# Minibinder changes against phage head completion protein (GPL)

The target is the phage head completion protein (GPL) from Desulfovibrionaceae.

Target sequence: MSFSAVSKGLSALIVAGDGWWPDLPVADFQQTYRLPQEYADVLLQDHLELAALWAHRQLEEWRQQREAEGCADLASVPKGALRLYRRAVFCHAKALLLAQFATVERREAARNDAKESPETYRQFYAWAQDAIADILGRTRADIELL

Starting binder sequence: DDDDEEEREILQEAIIFFQFLLKILGGDKASEEEFKVIIRILKDKVKEKGVNEEMFEELLAEIAQ

Predicted structure:
Amino acid sequence: MSFSAVSKGLSALIVAGDGWWPDLPVADFQQTYRLPQEYADVLLQDHLELAALWAHRQLEEWRQQREAEGCADLASVPKGALRLYRRAVFCHAKALLLAQFATVERREAARNDAKESPETYRQFYAWAQDAIADILGRTRADIELL
Amino acid sequence: DDDDEEEREILQEAIIFFQFLLKILGGDKASEEEFKVIIRILKDKVKEKGVNEEMFEELLAEIAQ
Repeated sequence: MSFSAVSKGLSALIVAGDGWWPDLPVADFQQTYRLPQEYADVLLQDHLELAALWAHRQLEEWRQQREAEGCADLASVPKGALRLYRRAVFCHAKALLLAQFATVERREAARNDAKESPETYRQFYAWAQDAIADILGRTRADIELL
Repeated sequence: DDDDEEEREILQEAIIFFQFLLKILGGDKASEEEFKVIIRILKDKVKEKGVNEEMFEELLAEIAQ
């Protein structure tokens, strides 16, 4: 396996949770969504943080209901809520990264897009919204309207 | 010259991106914490390209009001 993908890309940074929302390691994001090495650790952390804040806002009332039902943290919520939450945040962060870098680094972004599946940030954005909808038991369109 | 044109292009793209990010987050429904992170992301990117990040940040703060 290419040693360059491991030597520089994996970060020790995390996006801290609050005890109910889990910590999100940047390394997990890097390993799940192959990212160009020129993406700095802090940039990845910032986009994960932004995506997590977005998800928390979408799920604020849902969390209150789960806490009222006695769930001490997200991991205690059944039916794959933790997995869906991580998918929502990572996909949203990937979408934000793709859109931002595609605009600013035109030539390099075009080459990176070819390697990174340059289809659109819209696909990852849609997948993030689908994951939120799955958690809520609703359609993606209902989430955007709310 | 070419440097001025490149700087203007960088600023224009960053502003478009800021507006796009705000739209995705629901515009004025975005939390104060979300705005702070967005501004931090864009400021760092503008700084990396050598553009005056303080002027860019002031512009974004005015638009975000």

All structures here are models, and every effect on binding is a prediction drawn from them, not a measurement.

## Glu9Tyr, Leu25Glu, Arg40Lys and Ile41Gln

With these changes, computed binding goes down from the starting design, which serves as the reference. The candidate cannot be placed confidently on the target. In the reference, binder Leu25 rests on target Leu50 and Trp54, a greasy surface that probably suits a carboxylate poorly. Binder Glu9 also pairs with target Arg106, a salt bridge that tyrosine cannot make.

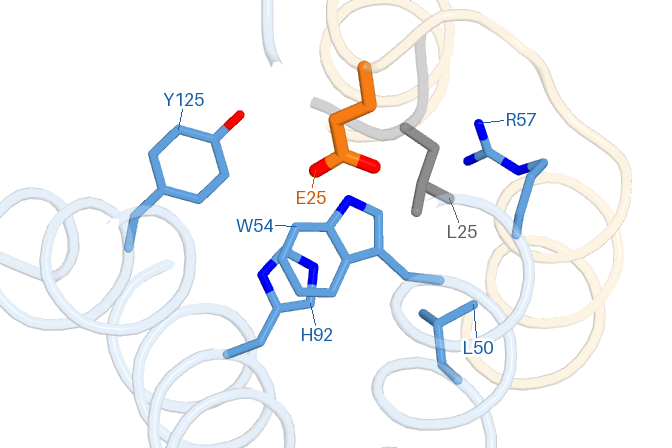
Leu25Glu laid onto the reference pose near target Leu50, Trp54 and Arg57, with the old side chain gray, the new one orange and target residues blue. These views use one predicted model apiece and draw its polar contacts as dashes; the description keeps to bonds found in a majority of the models.

## Glu33Val

This candidate scores below the reference. Binder Glu33, on the second helix, lies against target Leu53. Valine is shorter and less comfortable in a helix, which may matter, but the pose becomes too uncertain for contacts to explain the drop.

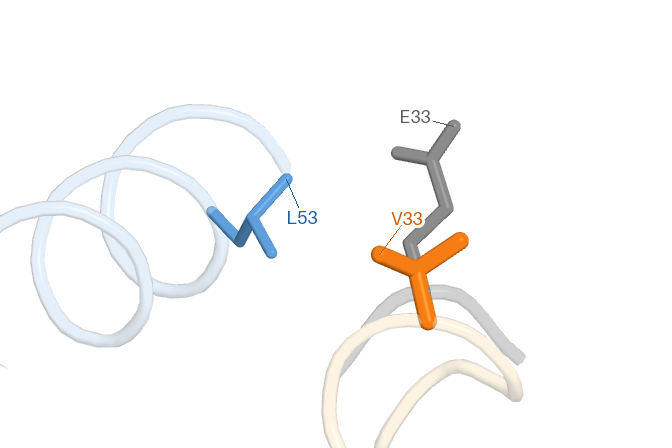
Glu33Val beside target Leu53.

## Leu25Phe, Lys29Glu and Glu33Gln

Together these are predicted to impair binding severely, and no reliable pose emerges. Binder Leu25 ends the first helix, against target Leu50 and Trp54, where a rigid ring may not fit. The other changes reverse a loop charge near target Arg57 and neutralize the side chain on target Leu53.

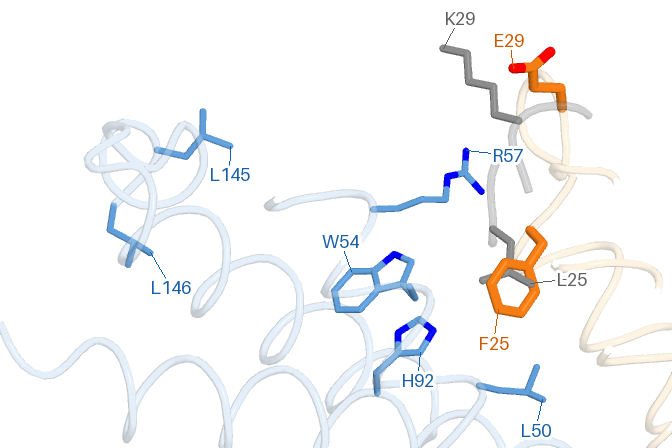
Leu25Phe and Lys29Glu with target Leu50, Trp54 and Arg57.

## Glu13Arg, Ile24Gln and Glu33Phe

Computed binding falls sharply, leaving the placement uncertain. Binder Glu13 forms a salt bridge with target Arg106 in the reference, so arginine could turn attraction into repulsion. Glutamine at binder position 24 also brings a polar group to a hydrophobic contact with target Tyr125.

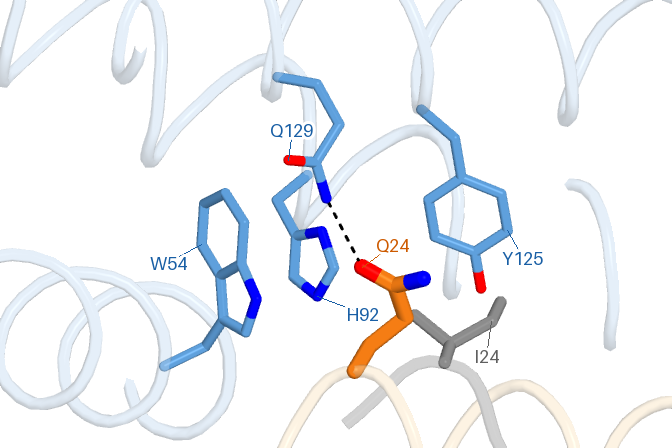
Ile24Gln near target His92 and Tyr125.

## Glu13Asp, Ile24Leu and Glu34Gln

The set is predicted to be harmful. Although each change is conservative, the model settles on no pose. Binder Glu34 loses the charge that pairs with target Arg57, and Asp13 has less reach toward target Arg106. The effect of leucine at binder position 24 cannot be separated from these.

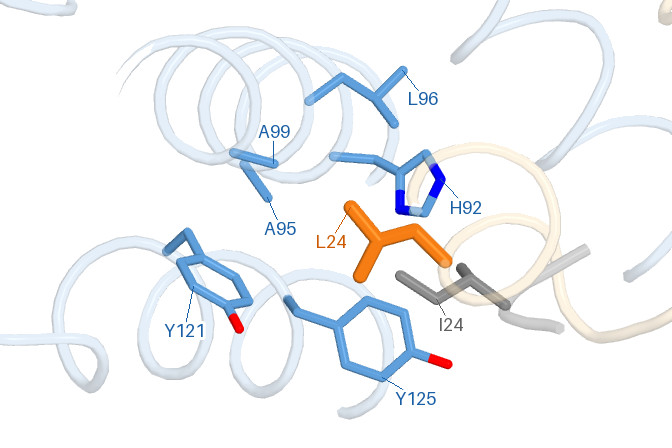
Ile24Leu among target Leu96, Tyr121 and Tyr125.

## Glu9Gln, Glu13Met, Ser31Phe and Ile41Asn

This candidate scores far below the reference and lacks a dependable pose. Both binder glutamates that pair with target Arg106 become neutral. Binder Ile41, which sits against target Asp46 and His47, turns smaller and polar, while the loop gains a bulky ring. Any of these could contribute.

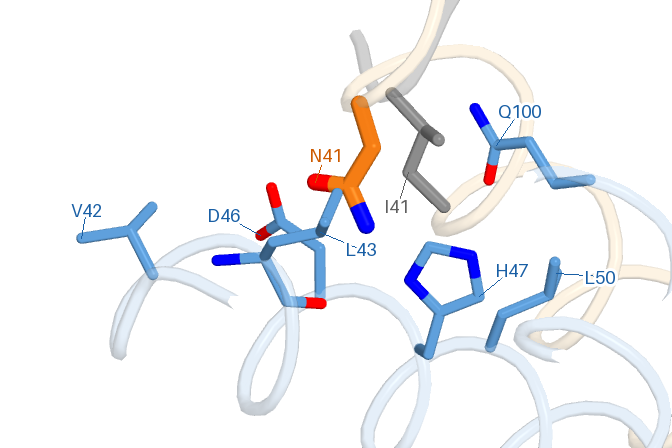
Ile41Asn laid onto the reference pose near target Asp46 and His47.

## Glu9Asp, Phe17His, Leu25Phe and Glu34Trp

These changes are predicted to impair binding. Binder Leu25 and Glu34 both touch target Leu50, so two larger rings may crowd that spot, and tryptophan cannot keep the salt bridge to target Arg57. With the pose unresolved, this remains an inference.

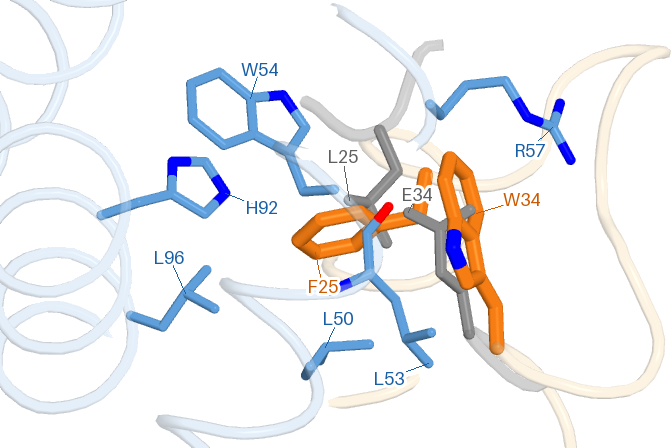
Leu25Phe and Glu34Trp with target Leu50, Leu53, Trp54 and Arg57.

## Leu21Pro, Leu25Arg, Glu34Arg and Lys49Ala

Computed binding goes down steeply, with no trustworthy placement. Proline probably disturbs the first helix where binder Leu21 meets target Leu96. The new arginines add positive charge near target Arg57, and alanine removes the salt bridge from binder Lys49 to target Glu105.

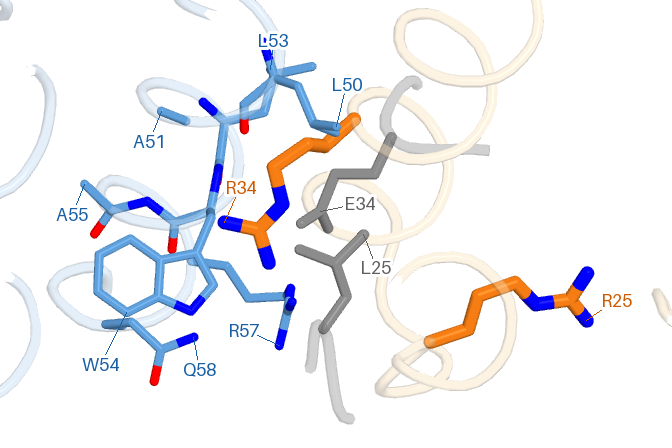
Glu34Arg and Leu25Arg laid onto the reference pose near target Leu50, Trp54 and Arg57.

## Glu9Lys, Glu13Arg, Val37Ile and Ile41Pro

The combination is predicted to be very harmful, and its pose is uncertain. Both acidic partners of target Arg106 become basic, and proline lands within the binder's second helix. Either could mask any effect of enlarging binder Val37, which rests on target Glu49 and Leu50.

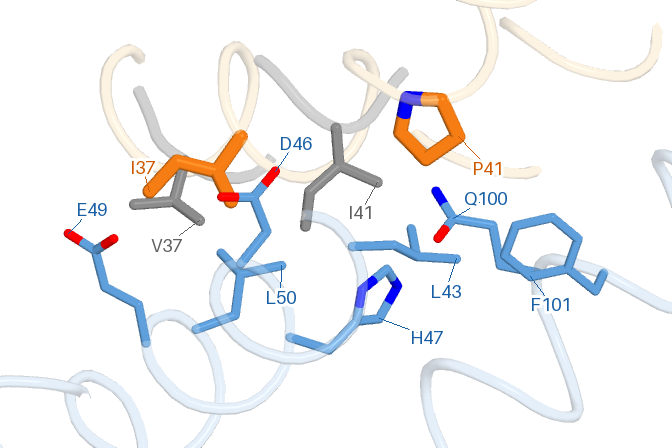
Val37Ile and Ile41Pro near target Asp46, His47, Glu49 and Leu50.

## Glu9Val, Leu21Asn and Glu34His

The candidate scores far below the reference. It has no convincing pose, but the changes remove the acids that pair with target Arg106 from position 9 and with target Arg57 from position 34. Asparagine is also a likely poor substitute for binder Leu21 against hydrophobic target Leu96.

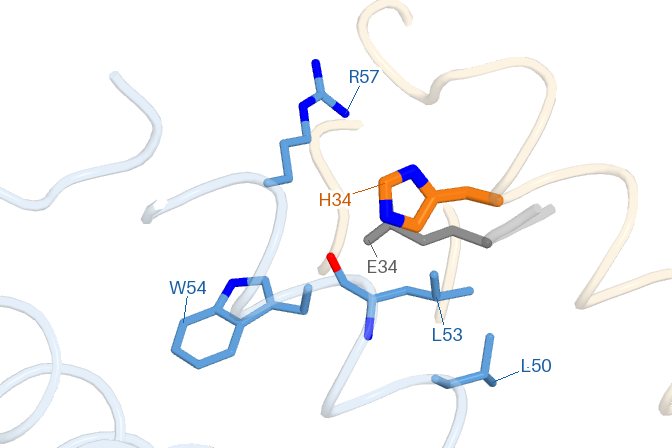
Glu34His with target Leu50, Leu53 and Arg57.

## Phe17Ile

Computed binding goes up greatly, and this candidate becomes the reference. Binder Phe17, in the middle of the first helix, touches target Ala99, Gln100 and Thr103. Isoleucine keeps Gln100 and Thr103 but leaves Ala99, and binder Leu25 now reaches target Leu96. A compact aliphatic side chain may let the helix seat better than the ring does.

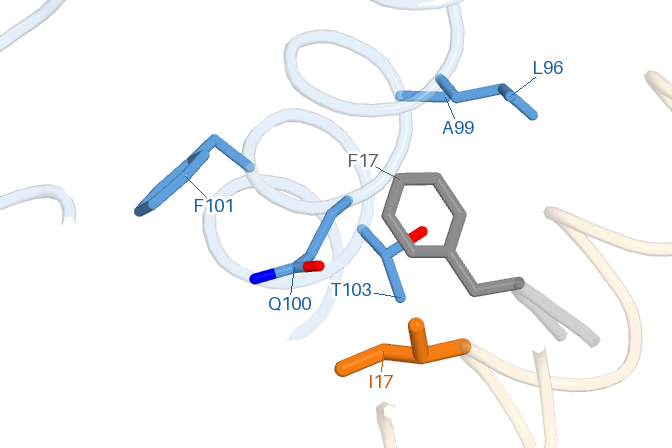
Phe17Ile beside target Ala99, Gln100 and Thr103.

## Phe20Ile, Lys29Met and Val37Arg

On the new reference, these are predicted to impair binding greatly, and confidence in the pose is lost. Binder Phe20 spans target Ala99 and Tyr121, which isoleucine may be too short to do. Arginine may be too large for the place binder Val37 fills against target Glu49 and Leu50.

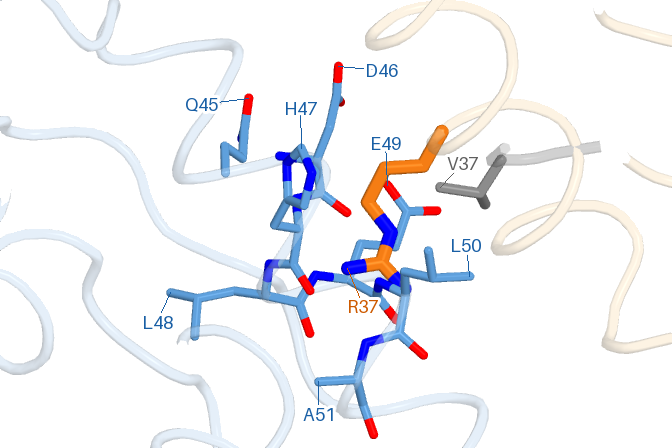
Val37Arg laid onto the reference pose near target Glu49 and Leu50.

## Ser31Leu

This single change sends computed binding far down and leaves no clear pose. Binder Ser31 sits in the loop and only grazes target Arg57, so its contacts do not explain the loss. A small polar residue may help shape the turn into the second helix.

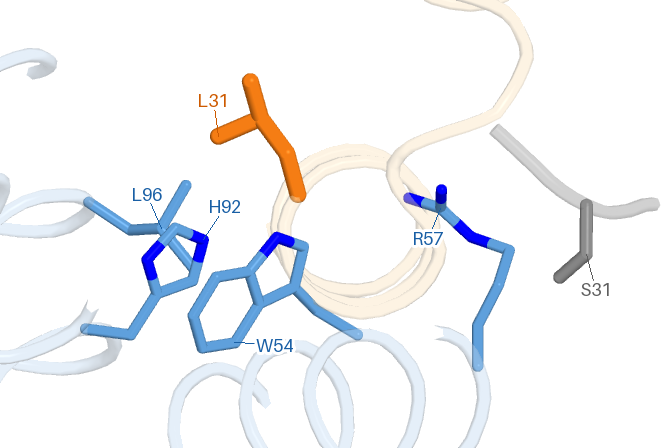
Ser31Leu with target Trp54 and Arg57.

## Phe20Trp, Leu25Asp, Ala30Asp and Ile41Asp

The candidate scores far below the reference and cannot be placed reliably. Aspartate replaces binder Leu25 amid hydrophobic target Leu50, Trp54 and Leu96, and replaces binder Ile41 beside acidic target Asp46. Burying one charge and bringing another near a like charge are both plausible costs.

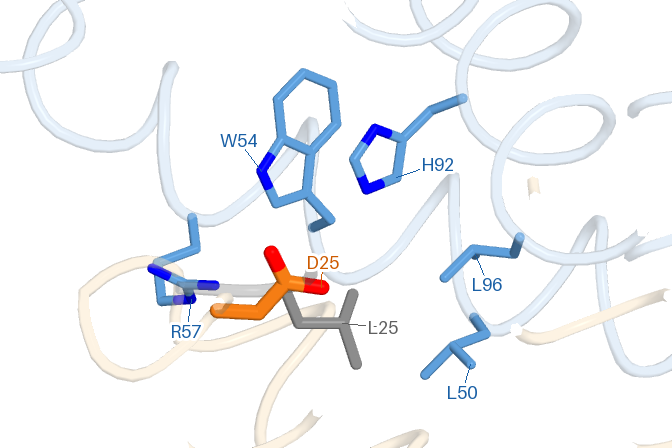
Leu25Asp laid onto the reference pose near target Leu50, Trp54 and Leu96.

## Asp1Ser, Ile16Glu, Ile24Leu and Asp44Ala

These changes are predicted to improve binding, and all carry forward into the next reference. Binder position 16 trades packing on target Thr103 for packing and a salt bridge with target Arg107, which binder Glu9 now also pairs with. Alanine removes the like charge of binder Asp44 near target Asp46.

Binder Leu24 keeps target Leu96, Tyr121 and Tyr125, leaves target Ala99, and gains a backbone hydrogen bond to target His92. Binder position 1 has no lasting contact either way. Better charge matching may explain the gain, but no change is isolated, and Ile24Leu also appears in an earlier, lower-scoring candidate.

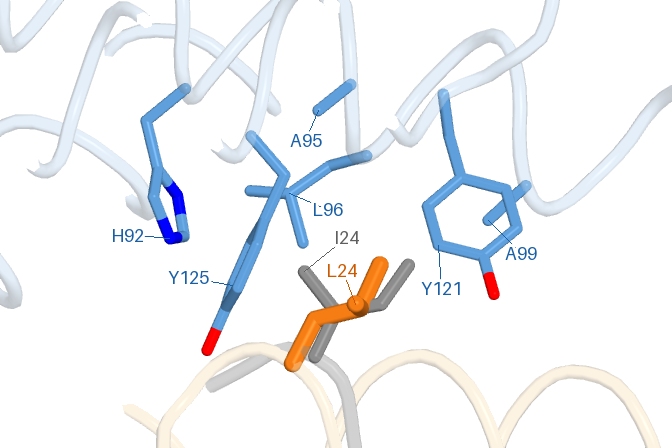
Ile24Leu among target His92, Leu96, Tyr121 and Tyr125.

## Gln12Glu, Lys45Glu and Ala64Thr

This candidate scores above the reference and replaces it. Binder Gln12 only brushes target Arg107, whereas Glu12 forms a salt bridge with it. Binder position 45 stays marginal, skimming target Gln100 and now Leu43, and position 64 on the third helix makes no steady contact. The new ion pair is a plausible cause, though it is not tested alone.

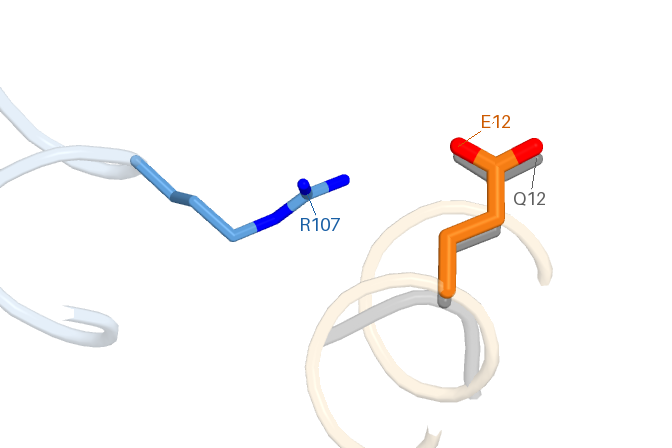
Gln12Glu beside target Arg107.

## Lys49Arg

The change is predicted to be harmless, with computed binding about level, and the reference stays. Binder Lys49 no longer has the salt bridge to target Glu105 seen in the starting design. Neither it nor arginine holds a target contact, which fits the lack of effect.

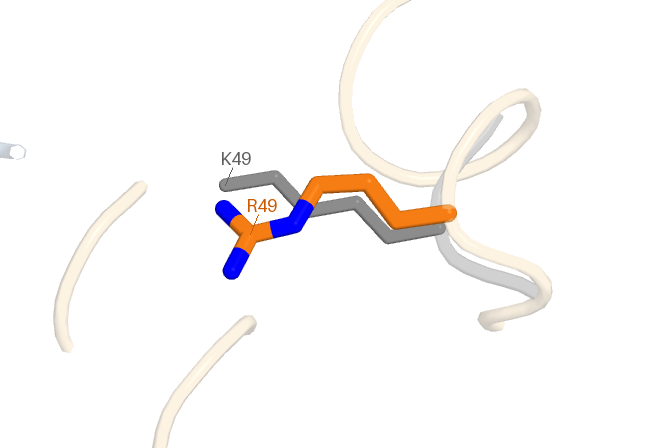
Lys49Arg, with no target residue close enough to be drawn.

## Leu24Gln

Computed binding drops a long way, so the reference is kept. Binder Gln24 still touches target Leu96, but loses target Tyr121, Tyr125 and the backbone hydrogen bond to His92. Binder Glu34 also loses its hydrogen bond to the backbone of target Trp54. A polar amide seems poorly suited to this aromatic, hydrophobic pocket.

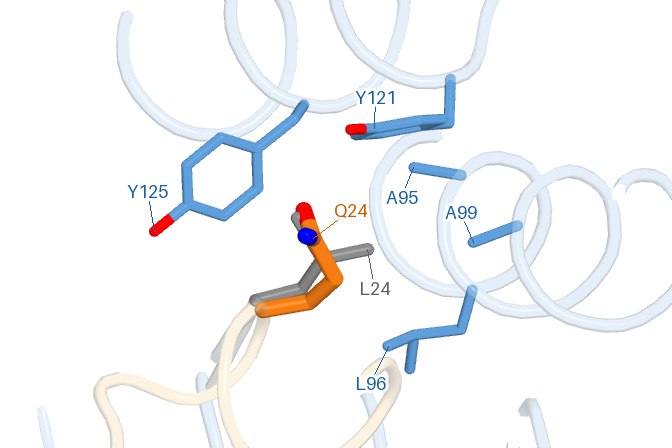
Leu24Gln among target Leu96, Tyr121 and Tyr125.

## Final design

The best design carries Asp1Ser, Gln12Glu, Ile16Glu, Phe17Ile, Ile24Leu, Asp44Ala, Lys45Glu and Ala64Thr. It scores far above the start in predicted binding, and its interface is modeled with confidence.

Final sequence: SDDDEEEREILEEAIEIFQFLLKLLGGDKASEEEFKVIIRILKAEVKEKGVNEEMFEELLAEITQ

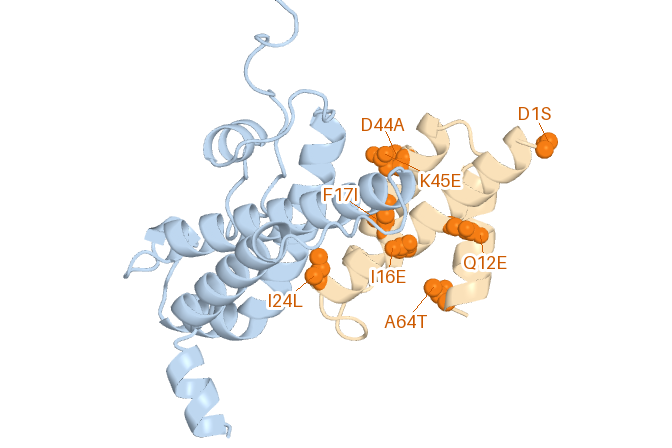
The final complex, with the target pale blue, the binder pale orange and side chains that differ from the start shown as orange spheres.

## What the predictions favor

The predictions favor a hydrophobic face on the binder's first helix. Position 17 does much better with isoleucine than phenylalanine against target Gln100 and Thr103, and position 24 with leucine than glutamine against target Leu96, Tyr121 and Tyr125. Binder Phe20, Leu21 and Leu25 complete this face, covering target Ala99, Tyr121, Leu96, Leu50 and Trp54.

Acidic side chains are favored earlier on that helix, where binder Glu9, Glu12 and Glu16 pair with target Arg107, and Glu16 also with Arg106. On the second helix, binder Glu34 pairs with target Arg57, and binder Arg40 with target Asp46 and Glu49. Binder Val37, Ile38 and Ile41 supply aliphatic packing along target Asp46 to Leu50. Support for these residues comes from modeled contacts and grouped changes, so it is less direct.

Single changes argue against glutamine at binder position 24, leucine at 31 and valine at 33. Grouped changes suggest also avoiding prolines in the contact helices, charges on the hydrophobic face, basic residues facing the target's arginines, and acids beside target Asp46.